Our target was a DUF2093 domain-containing protein from Hyphomicrobiales. Its binding site combined a helical patch with neighbouring loops and strand residues, and offered both charged and hydrophobic side chains.

Here is the target sequence: MMNRFEGSSSREAKIRYLDGDFQVVLAGSHVICAVTGKPVPVDELRYWSVARQEAYVDAAASLEADRRAGVLPGQQP

The binder was a nanobody, which started as: EVQLVESGGGLVQPGGSLRLSCAASGFSDNSNYWIGWVRRAPGKGEELVAYIEGRSRSTDYADSVKGRFTISADISKNTAYLQMNSLRVEDTAVYYCAKGPIFMTTSSEHWGQGTLVTVSS

In silico complex, binder last:
């Protein structure tokens, strides 16, 4: 089903990220990738962190966020 | 248990080519995971150079390798390949085959042990 309120949804959405899901707290068209600053349409949102409550535009941004947080495999403490 | 085994690294001159392979035993190719290649160079951070999303089969590349590297997969064999052309000295790194979650779940990234690619004159 299309979001019938796209006019108001040109605003940034507020989302609570969960493991395997997310909840829309405030309707909007997009969120902002925490790594790149690029907009991520809510309909295309596939990458996020529950621990950091952050969204990412793609796998590369998600991996970079994990690198910055020190949680990649083999990452030196 | 997830296992990733890389092969195909070696020494090559600038402008040369190499093809990396990753055998990904114990993986499902239809899950919500990406599979791809992360490289780590001395004194540099990690960079995801190429990946394939398992369900959509979408591919993407880091800007630093776009047009030079091509990722492909034989999903039925759980094998990914990275064709690296027009290699440069700055491509020198340990290349890890990696699998990571798409929808953030209890799963985490898994990496192989890495294969060294050295590009030098």
């Amino acid at each position: 089903m299309m979001n019938r309120f796209e006019g108001s949804s040109s605003r940034e959405a507020k989302i609570r990220y969960l493991d395997g899901d997310f909840q829309v707290v405030l309707a909007g068209s997009h969120v902002i990738c925490a790594v790149t600053g690029k907009p991520v349409p809510v309909d295309e949102l596939r990458y996020w962190s529950v621990a950091r409550q952050e969204a990412y535009v793609d796998a590369a941004a998600s991996l970079e966020a994990d690198r910055r947080a020190g949680v990649l495999p083999g990452q030196q403490p | 248990e997830v296992q990733l085994v890389e092969s195909g690294g070696g020494l090559v001159q600038p402008g040369g080519s190499l093809r990396l392979s990753c055998a990904a035993s114990g993986f499902s190719d239809n899950s919500n995971y990406w599979i791809g290649w992360v490289r780590r160079a001395p004194g540099k951070g990690e960079e995801l150079v190429a990946y394939i999303e398992g369900r959509s089969r979408s591919t993407d590349y880091a800007d630093s390798v776009k047009g030079r590297f091509t990722i492909s997969a034989d999903i039925s064999k759980n094998t990914a390949y990275l064709q690296m052309n027009s290699l440069r000295v700055e491509d020198t790194a340990v290349y890890y085959c990696a699998k990571g979650p798409i929808f953030m779940t209890t799963s985490s990234e898994h990496w192989g042990q890495g294969t060294l690619v050295t590009v030098s004159s």

All structures and outcomes were computed rather than measured, by modelling each interface and scoring it. Numbering runs sequentially along each chain and follows no antibody scheme.

At the start, the binder's CDR3 lay along target Asp19, Gly20 and Arg46 to Trp48. CDR1 and CDR2 met target Tyr47 and Ala59, and framework residues reached as far as target Leu72 and Pro73. Each variant was made from, and compared with, the best design so far.

The first mutation was T106N in CDR3, where threonine made a backbone hydrogen bond to target Asp19. The variant ranked better and was carried forward. Asn106 only brushed target Asp19 and Val50, so the contacts did not explain the gain.

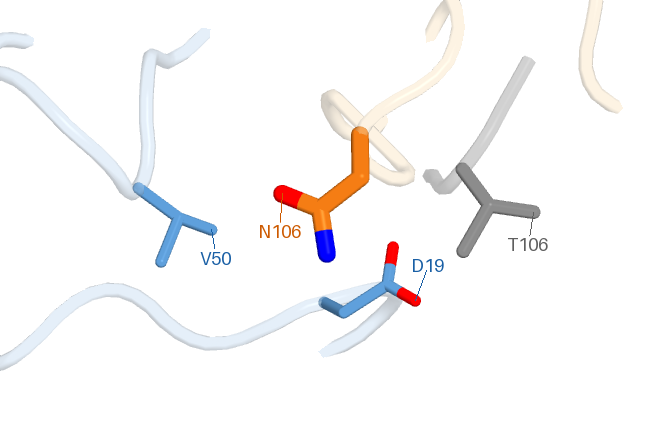
T106N near target Asp19 and Val50, with the old side chain in gray, the new one in orange and target residues in blue. Dashes in these pictures mark polar contacts in a single prediction; a bond that most other predictions lack is treated as absent in the text.

Next came Y51A in CDR2, removing a ring that rested against target Ala59. The modelled interface deteriorated sharply, and the binder could no longer be placed reliably. Alanine was probably too small to supply the surface that tyrosine presented to the helix.

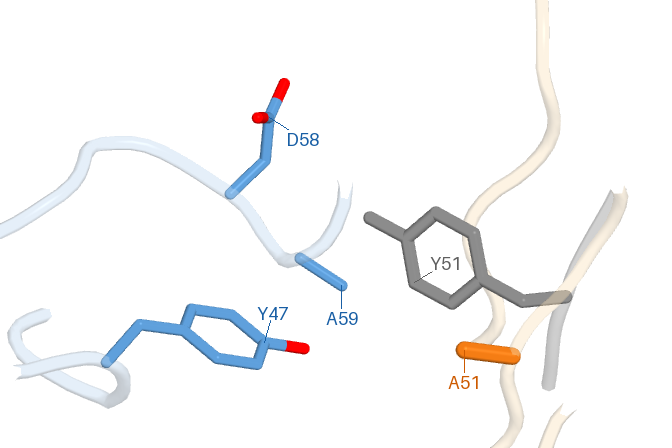
Y51A with target Tyr47, Asp58 and Ala59.

I102W replaced a CDR3 isoleucine that sat against target Arg46 and Tyr47. This variant ranked far worse. The model gave no dependable arrangement of the complex, so there were no new contacts to read. One plausible reason is that a space suited to isoleucine could not take the much larger indole ring.

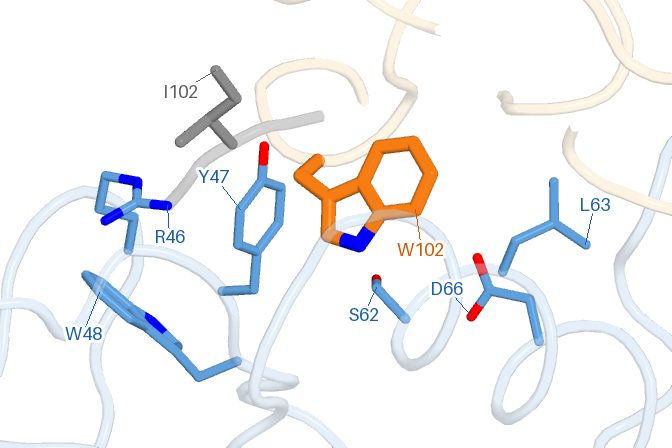
I102W laid onto the earlier design's pose, among target residues including Arg46, Tyr47 and Trp48.

E109Y changed a CDR3 glutamate that touched target Leu63 and held its negative charge near target Asp66. The modelled interface improved, and the mutation was kept. Tyr109 lay against target Leu63, Asp66, Leu72 and Pro73, and hydrogen-bonded to Asp66. It likely relieved a repulsion while covering a hydrophobic patch. That apparently outweighed hydrogen bonds lost elsewhere, from binder Arg40 to target Pro73 and from binder Thr105 to target Asp19.

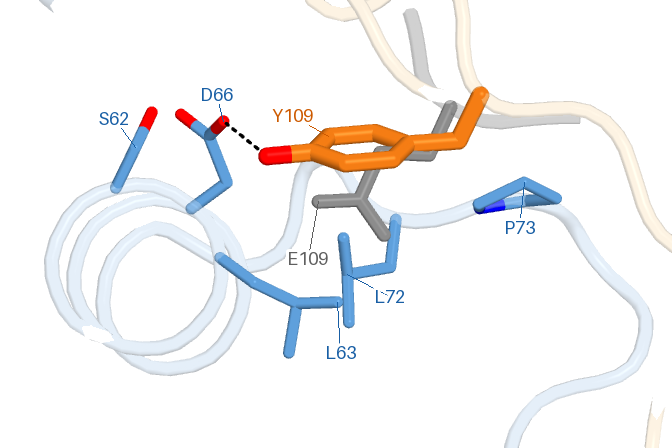
E109Y with target Leu63, Asp66, Leu72 and Pro73.

D29I+M104G altered two loops. Asp29 in CDR1 had no lasting contact with the target, while Met104 in CDR3 by then only grazed target Trp48. The pair was superior by the score, and both joined T106N and E109Y in the best design so far.

Ile29 made no steady contact either, and Gly104 lightly touched target Leu18 to Gly20, Trp48 and Val50. Elsewhere, binder Glu46 gained a salt bridge to target Arg67, binder Phe103 met target Gly20, and target Leu63 exchanged contact with binder Trp34 for Trp111. Glycine may have let CDR3 settle closer, but neither mutation was tested alone.

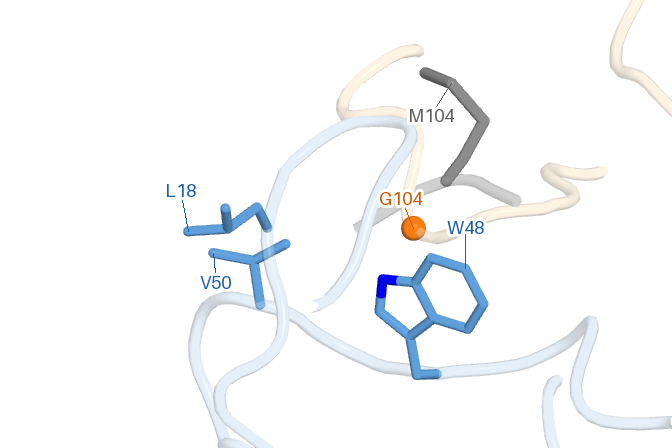
M104G with target Leu18, Trp48 and Val50.

F103L+Y109L replaced two CDR3 rings. Phe103 rested on target Gly20, Arg46 and Trp48, with its backbone hydrogen-bonded to those of Gly20 and Arg46, while Tyr109 covered the patch around target Asp66. Predicted affinity was lower. Leu103 kept the same partners, but Leu109 reached only target Leu63 and Pro73, and the salt bridge to target Arg67 disappeared. The contacts pointed toward position 109, where leucine had no hydroxyl to offer, though either change could have contributed.

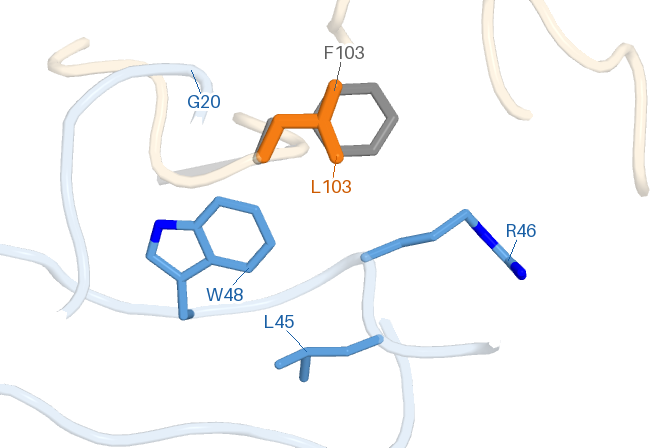
F103L with target Gly20, Leu45, Arg46 and Trp48.

F103Y+Y109R revisited those rings, one beside target Trp48 and the other beside Asp66. It ranked worse. Tyr103 preserved the phenylalanine's contacts. Arg109 formed a salt bridge with target Asp66 and a hydrogen bond with Ser62, but it left Leu63 and Leu72 and approached the positive charge of target Arg52. The bridge to target Arg67 also went. The new polar contacts may not have repaid those costs.

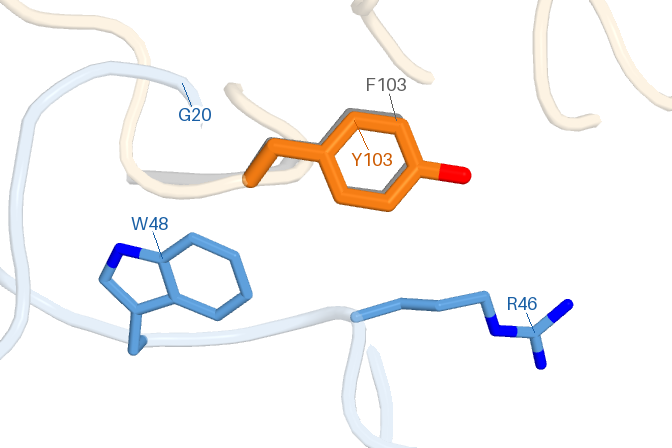
F103Y with target Gly20, Arg46 and Trp48.

W34I+Y109D changed the CDR1 tryptophan lying on target Tyr47 and Ala59, together with the tyrosine bonded to target Asp66. The variant was far inferior by the score. Ile34 touched only target Tyr47, and Asp109 gave up the ring's contacts while facing Asp66 with a like charge. Bonds to target Arg67 and Ala59 were lost too. Repulsion and lost packing at 109 were likely causes, although this pair alone could not establish that.

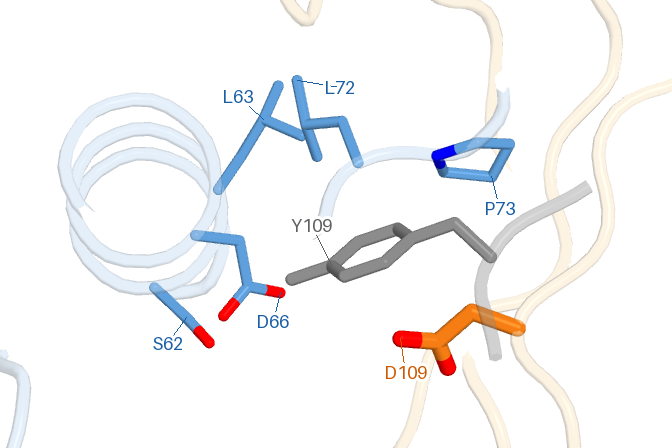
Y109D with target Ser62, Leu63, Asp66, Leu72 and Pro73.

Y109R then appeared by itself, replacing the ring that spanned target Leu63, Asp66, Leu72 and Pro73. It was predicted to be very harmful. Arginine again bonded to target Ser62 and Asp66 and touched Pro73, but contact with both leucines went, as did binder Glu46's bridge to target Arg67. A complementary charge seemed a poor trade for broad hydrophobic coverage.

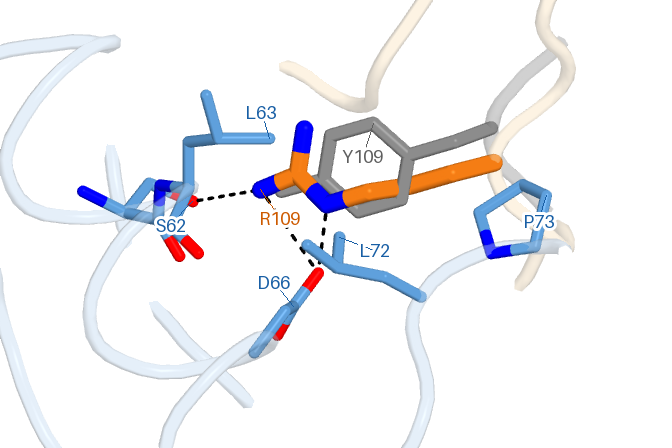
Y109R among target Ser62, Leu63, Asp66, Leu72 and Pro73.

In E53W+G104L, the first mutation removed a CDR2 glutamate that lay against target Arg46, formed a salt bridge with it and hydrogen-bonded to Tyr47. The second replaced the glycine skimming target Leu18 to Gly20, Trp48 and Val50. The variant ranked far worse, and its placement on the target was uncertain. Lost charge pairing, added bulk at either position, or both could have been responsible.

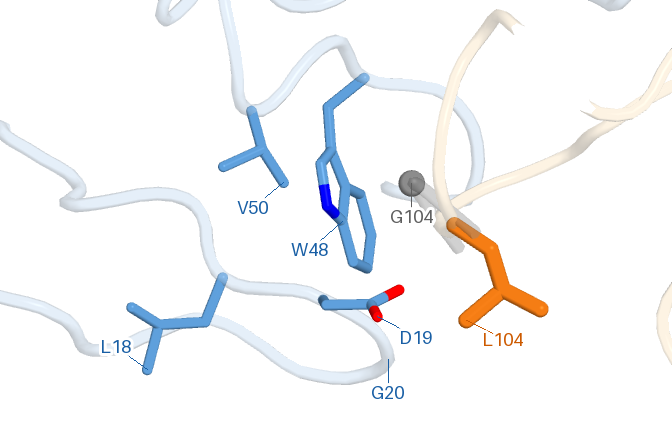
G104L with target Leu18, Asp19, Gly20, Trp48 and Val50.

E53L+S58G took away the same partner of target Arg46 and Tyr47, along with a CDR2 serine in faint contact with Arg46. The modelled interface deteriorated greatly. Leu53 still leaned on target Arg46 but made neither polar bond, and Gly58 had no stable contact. Binder Trp34 also came away from target Tyr47, and binder Phe103 from target Gly20. Packing alone probably could not replace the carboxylate, though glycine may also have loosened the loop.

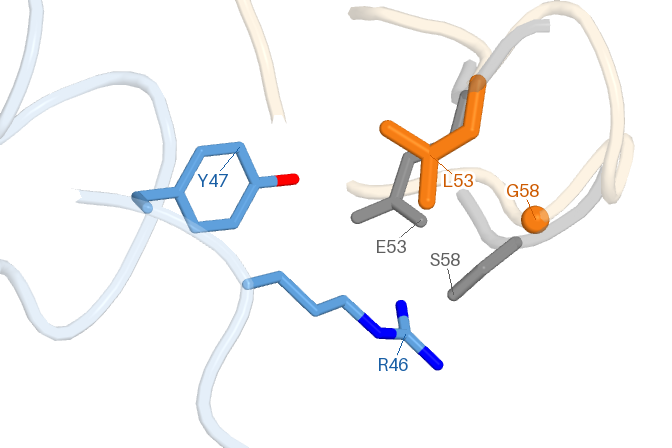
E53L+S58G with target Arg46 and Tyr47.

Y109K put lysine in place of the tyrosine covering target Asp66 and its hydrophobic neighbours. Predicted affinity was lower. Lys109 formed a salt bridge with target Asp66, hydrogen-bonded to Ser62 and retained Leu63, but missed Leu72 and Pro73. The bridge to target Arg67 was again absent. As with arginine, pairing the charge apparently did not make up for losing the ring.

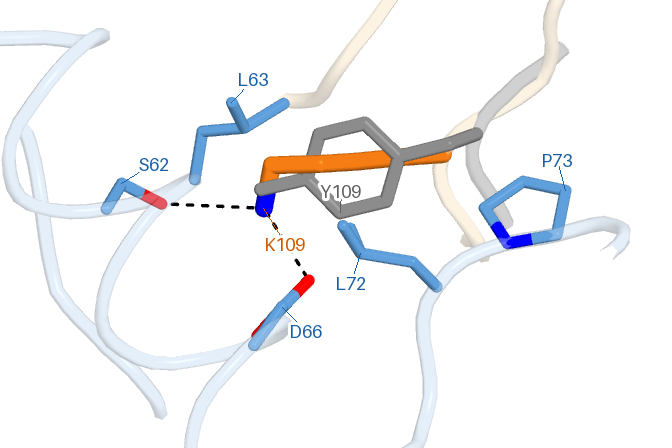
Y109K beside target Ser62, Leu63, Asp66, Leu72 and Pro73.

E53K reversed the charge of the glutamate bonded to target Arg46 and Tyr47. The result was far inferior by the score. Lys53 scarcely reached target Tyr47, and other binder residues lost packing against target Tyr47 and Gly20, as well as the bridge to Arg67. A positive side chain was presumably unwelcome beside target Arg46.

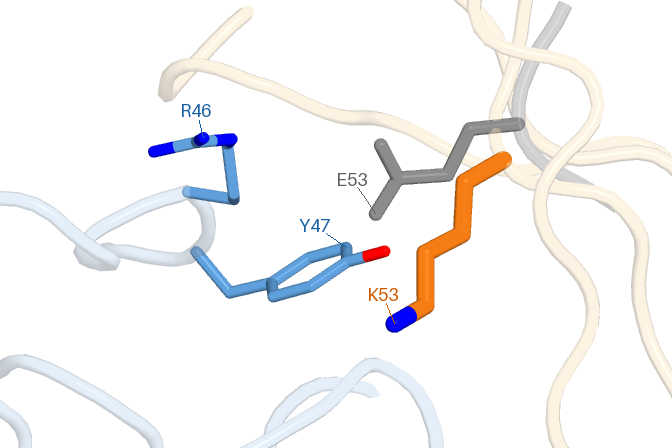
E53K with target Arg46 and Tyr47.

T105H changed a CDR3 threonine that only just touched target Asp19. It ranked about the same and was not adopted. His105 hydrogen-bonded to Asp19, while binder Phe103 lost its packing against target Gly20. The two effects may have cancelled, or both may have been small.

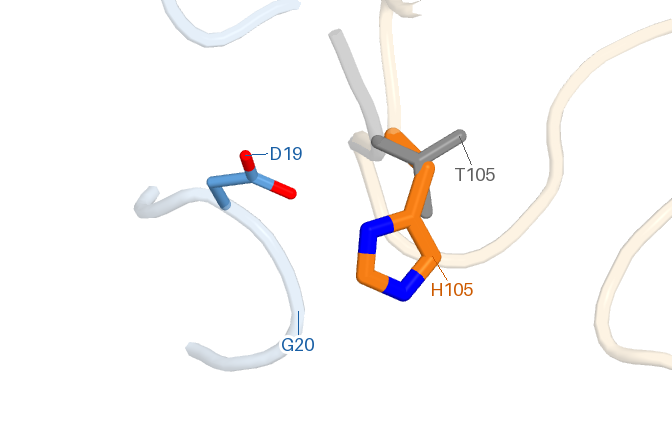
T105H with target Asp19 and Gly20.

F103G removed the ring resting on target Gly20, Arg46 and Trp48. This was predicted to be harmful. Gly103 kept the backbone hydrogen bonds to target Gly20 and Arg46 and added one to Trp48, but the side-chain packing was gone. The ring therefore seemed to contribute beyond the backbone pairing, by burying surface or steadying the loop.

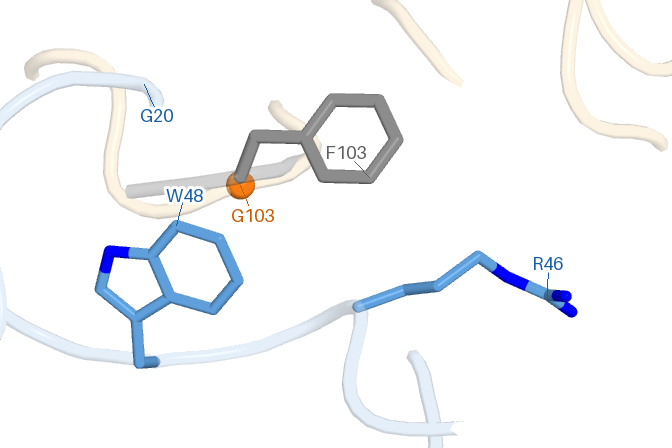
F103G beside target Gly20, Arg46 and Trp48.

T105K placed a positive charge where threonine grazed target Asp19. Predicted affinity was essentially unchanged, and threonine stayed. Lys105 did form a salt bridge with Asp19. Such a pair can earn little when it must displace water and restrain a flexible side chain, which may have been the case here.

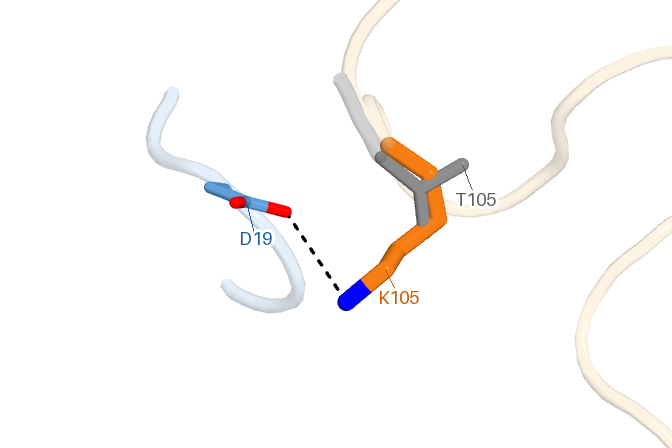
T105K with target Asp19.

W34I, on its own, replaced the tryptophan contacting target Tyr47 and Ala59. It was predicted to be harmless, though it brought no gain and was not kept. Ile34 retained Tyr47. The bridge to target Arg67, binder Tyr51's hydrogen bond to target Ala59 and a contact with target Ala60 disappeared, while binder Glu46 and Trp111 met target Leu72, perhaps in compensation. This implicated Y109D in the earlier double mutant, and suggested that the Arg67 bridge was dispensable.

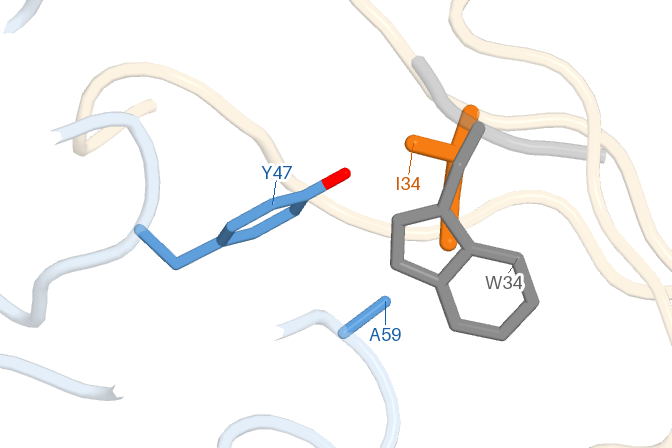
W34I with target Tyr47 and Ala59.

E53W, without an accompanying mutation, replaced the glutamate paired with target Arg46 and Tyr47. It ranked worse. Trp53 lay against Arg46 without either polar bond, binder Ser58 gained a hydrogen bond to that arginine, and binder Trp34 lost target Tyr47. An aromatic face against arginine may have offered partial compensation. The larger drop with E53W+G104L suggested that leucine at 104 had added a cost of its own.

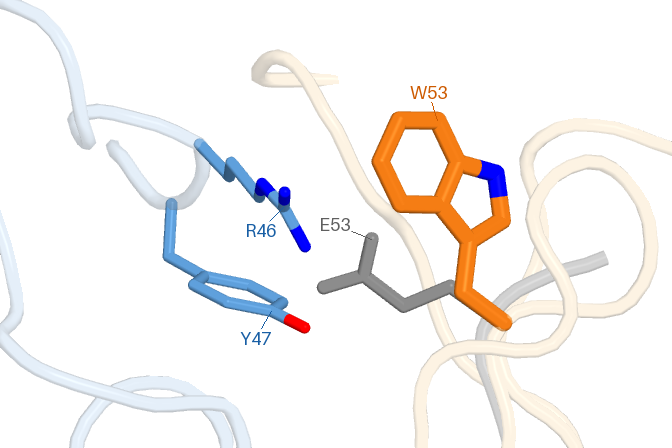
E53W beside target Arg46 and Tyr47.

The best design overall carried D29I+M104G+T106N+E109Y. It ranked far better than the start, and its interface was predicted with confidence.

Its sequence was: EVQLVESGGGLVQPGGSLRLSCAASGFSINSNYWIGWVRRAPGKGEELVAYIEGRSRSTDYADSVKGRFTISADISKNTAYLQMNSLRVEDTAVYYCAKGPIFGTNSSYHWGQGTLVTVSS

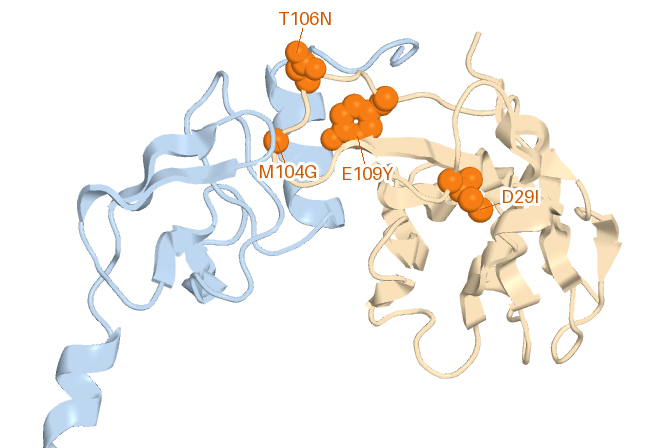
The whole final complex, with the target in pale blue, the binder in pale orange and side chains that differ from the start as orange spheres.

So what did this target want from a binder? The predictions favored tyrosine at binder position 109, covering target Leu63, Leu72 and Pro73 while hydrogen-bonding to Asp66, and glutamate at 53, engaging target Arg46 and Tyr47. They also favored tyrosine at 51 against target Ala59, the compact isoleucine at 102, and phenylalanine at 103, where backbone pairing and ring packing worked together. Asparagine was preferred at 106 for unclear reasons, and glycine seemed to suit 104, although that evidence came only from paired mutations. Binder positions 34 and 105 tolerated the substitutions tried.

The predictions argued against either charge at 109, a positive or hydrophobic replacement at 53, stripping the rings from 51 or 103, and extra bulk at 102 or probably 104. On this surface, they favored keeping close packing and the existing charge pair with target Arg46 over adding a salt bridge wherever one could form.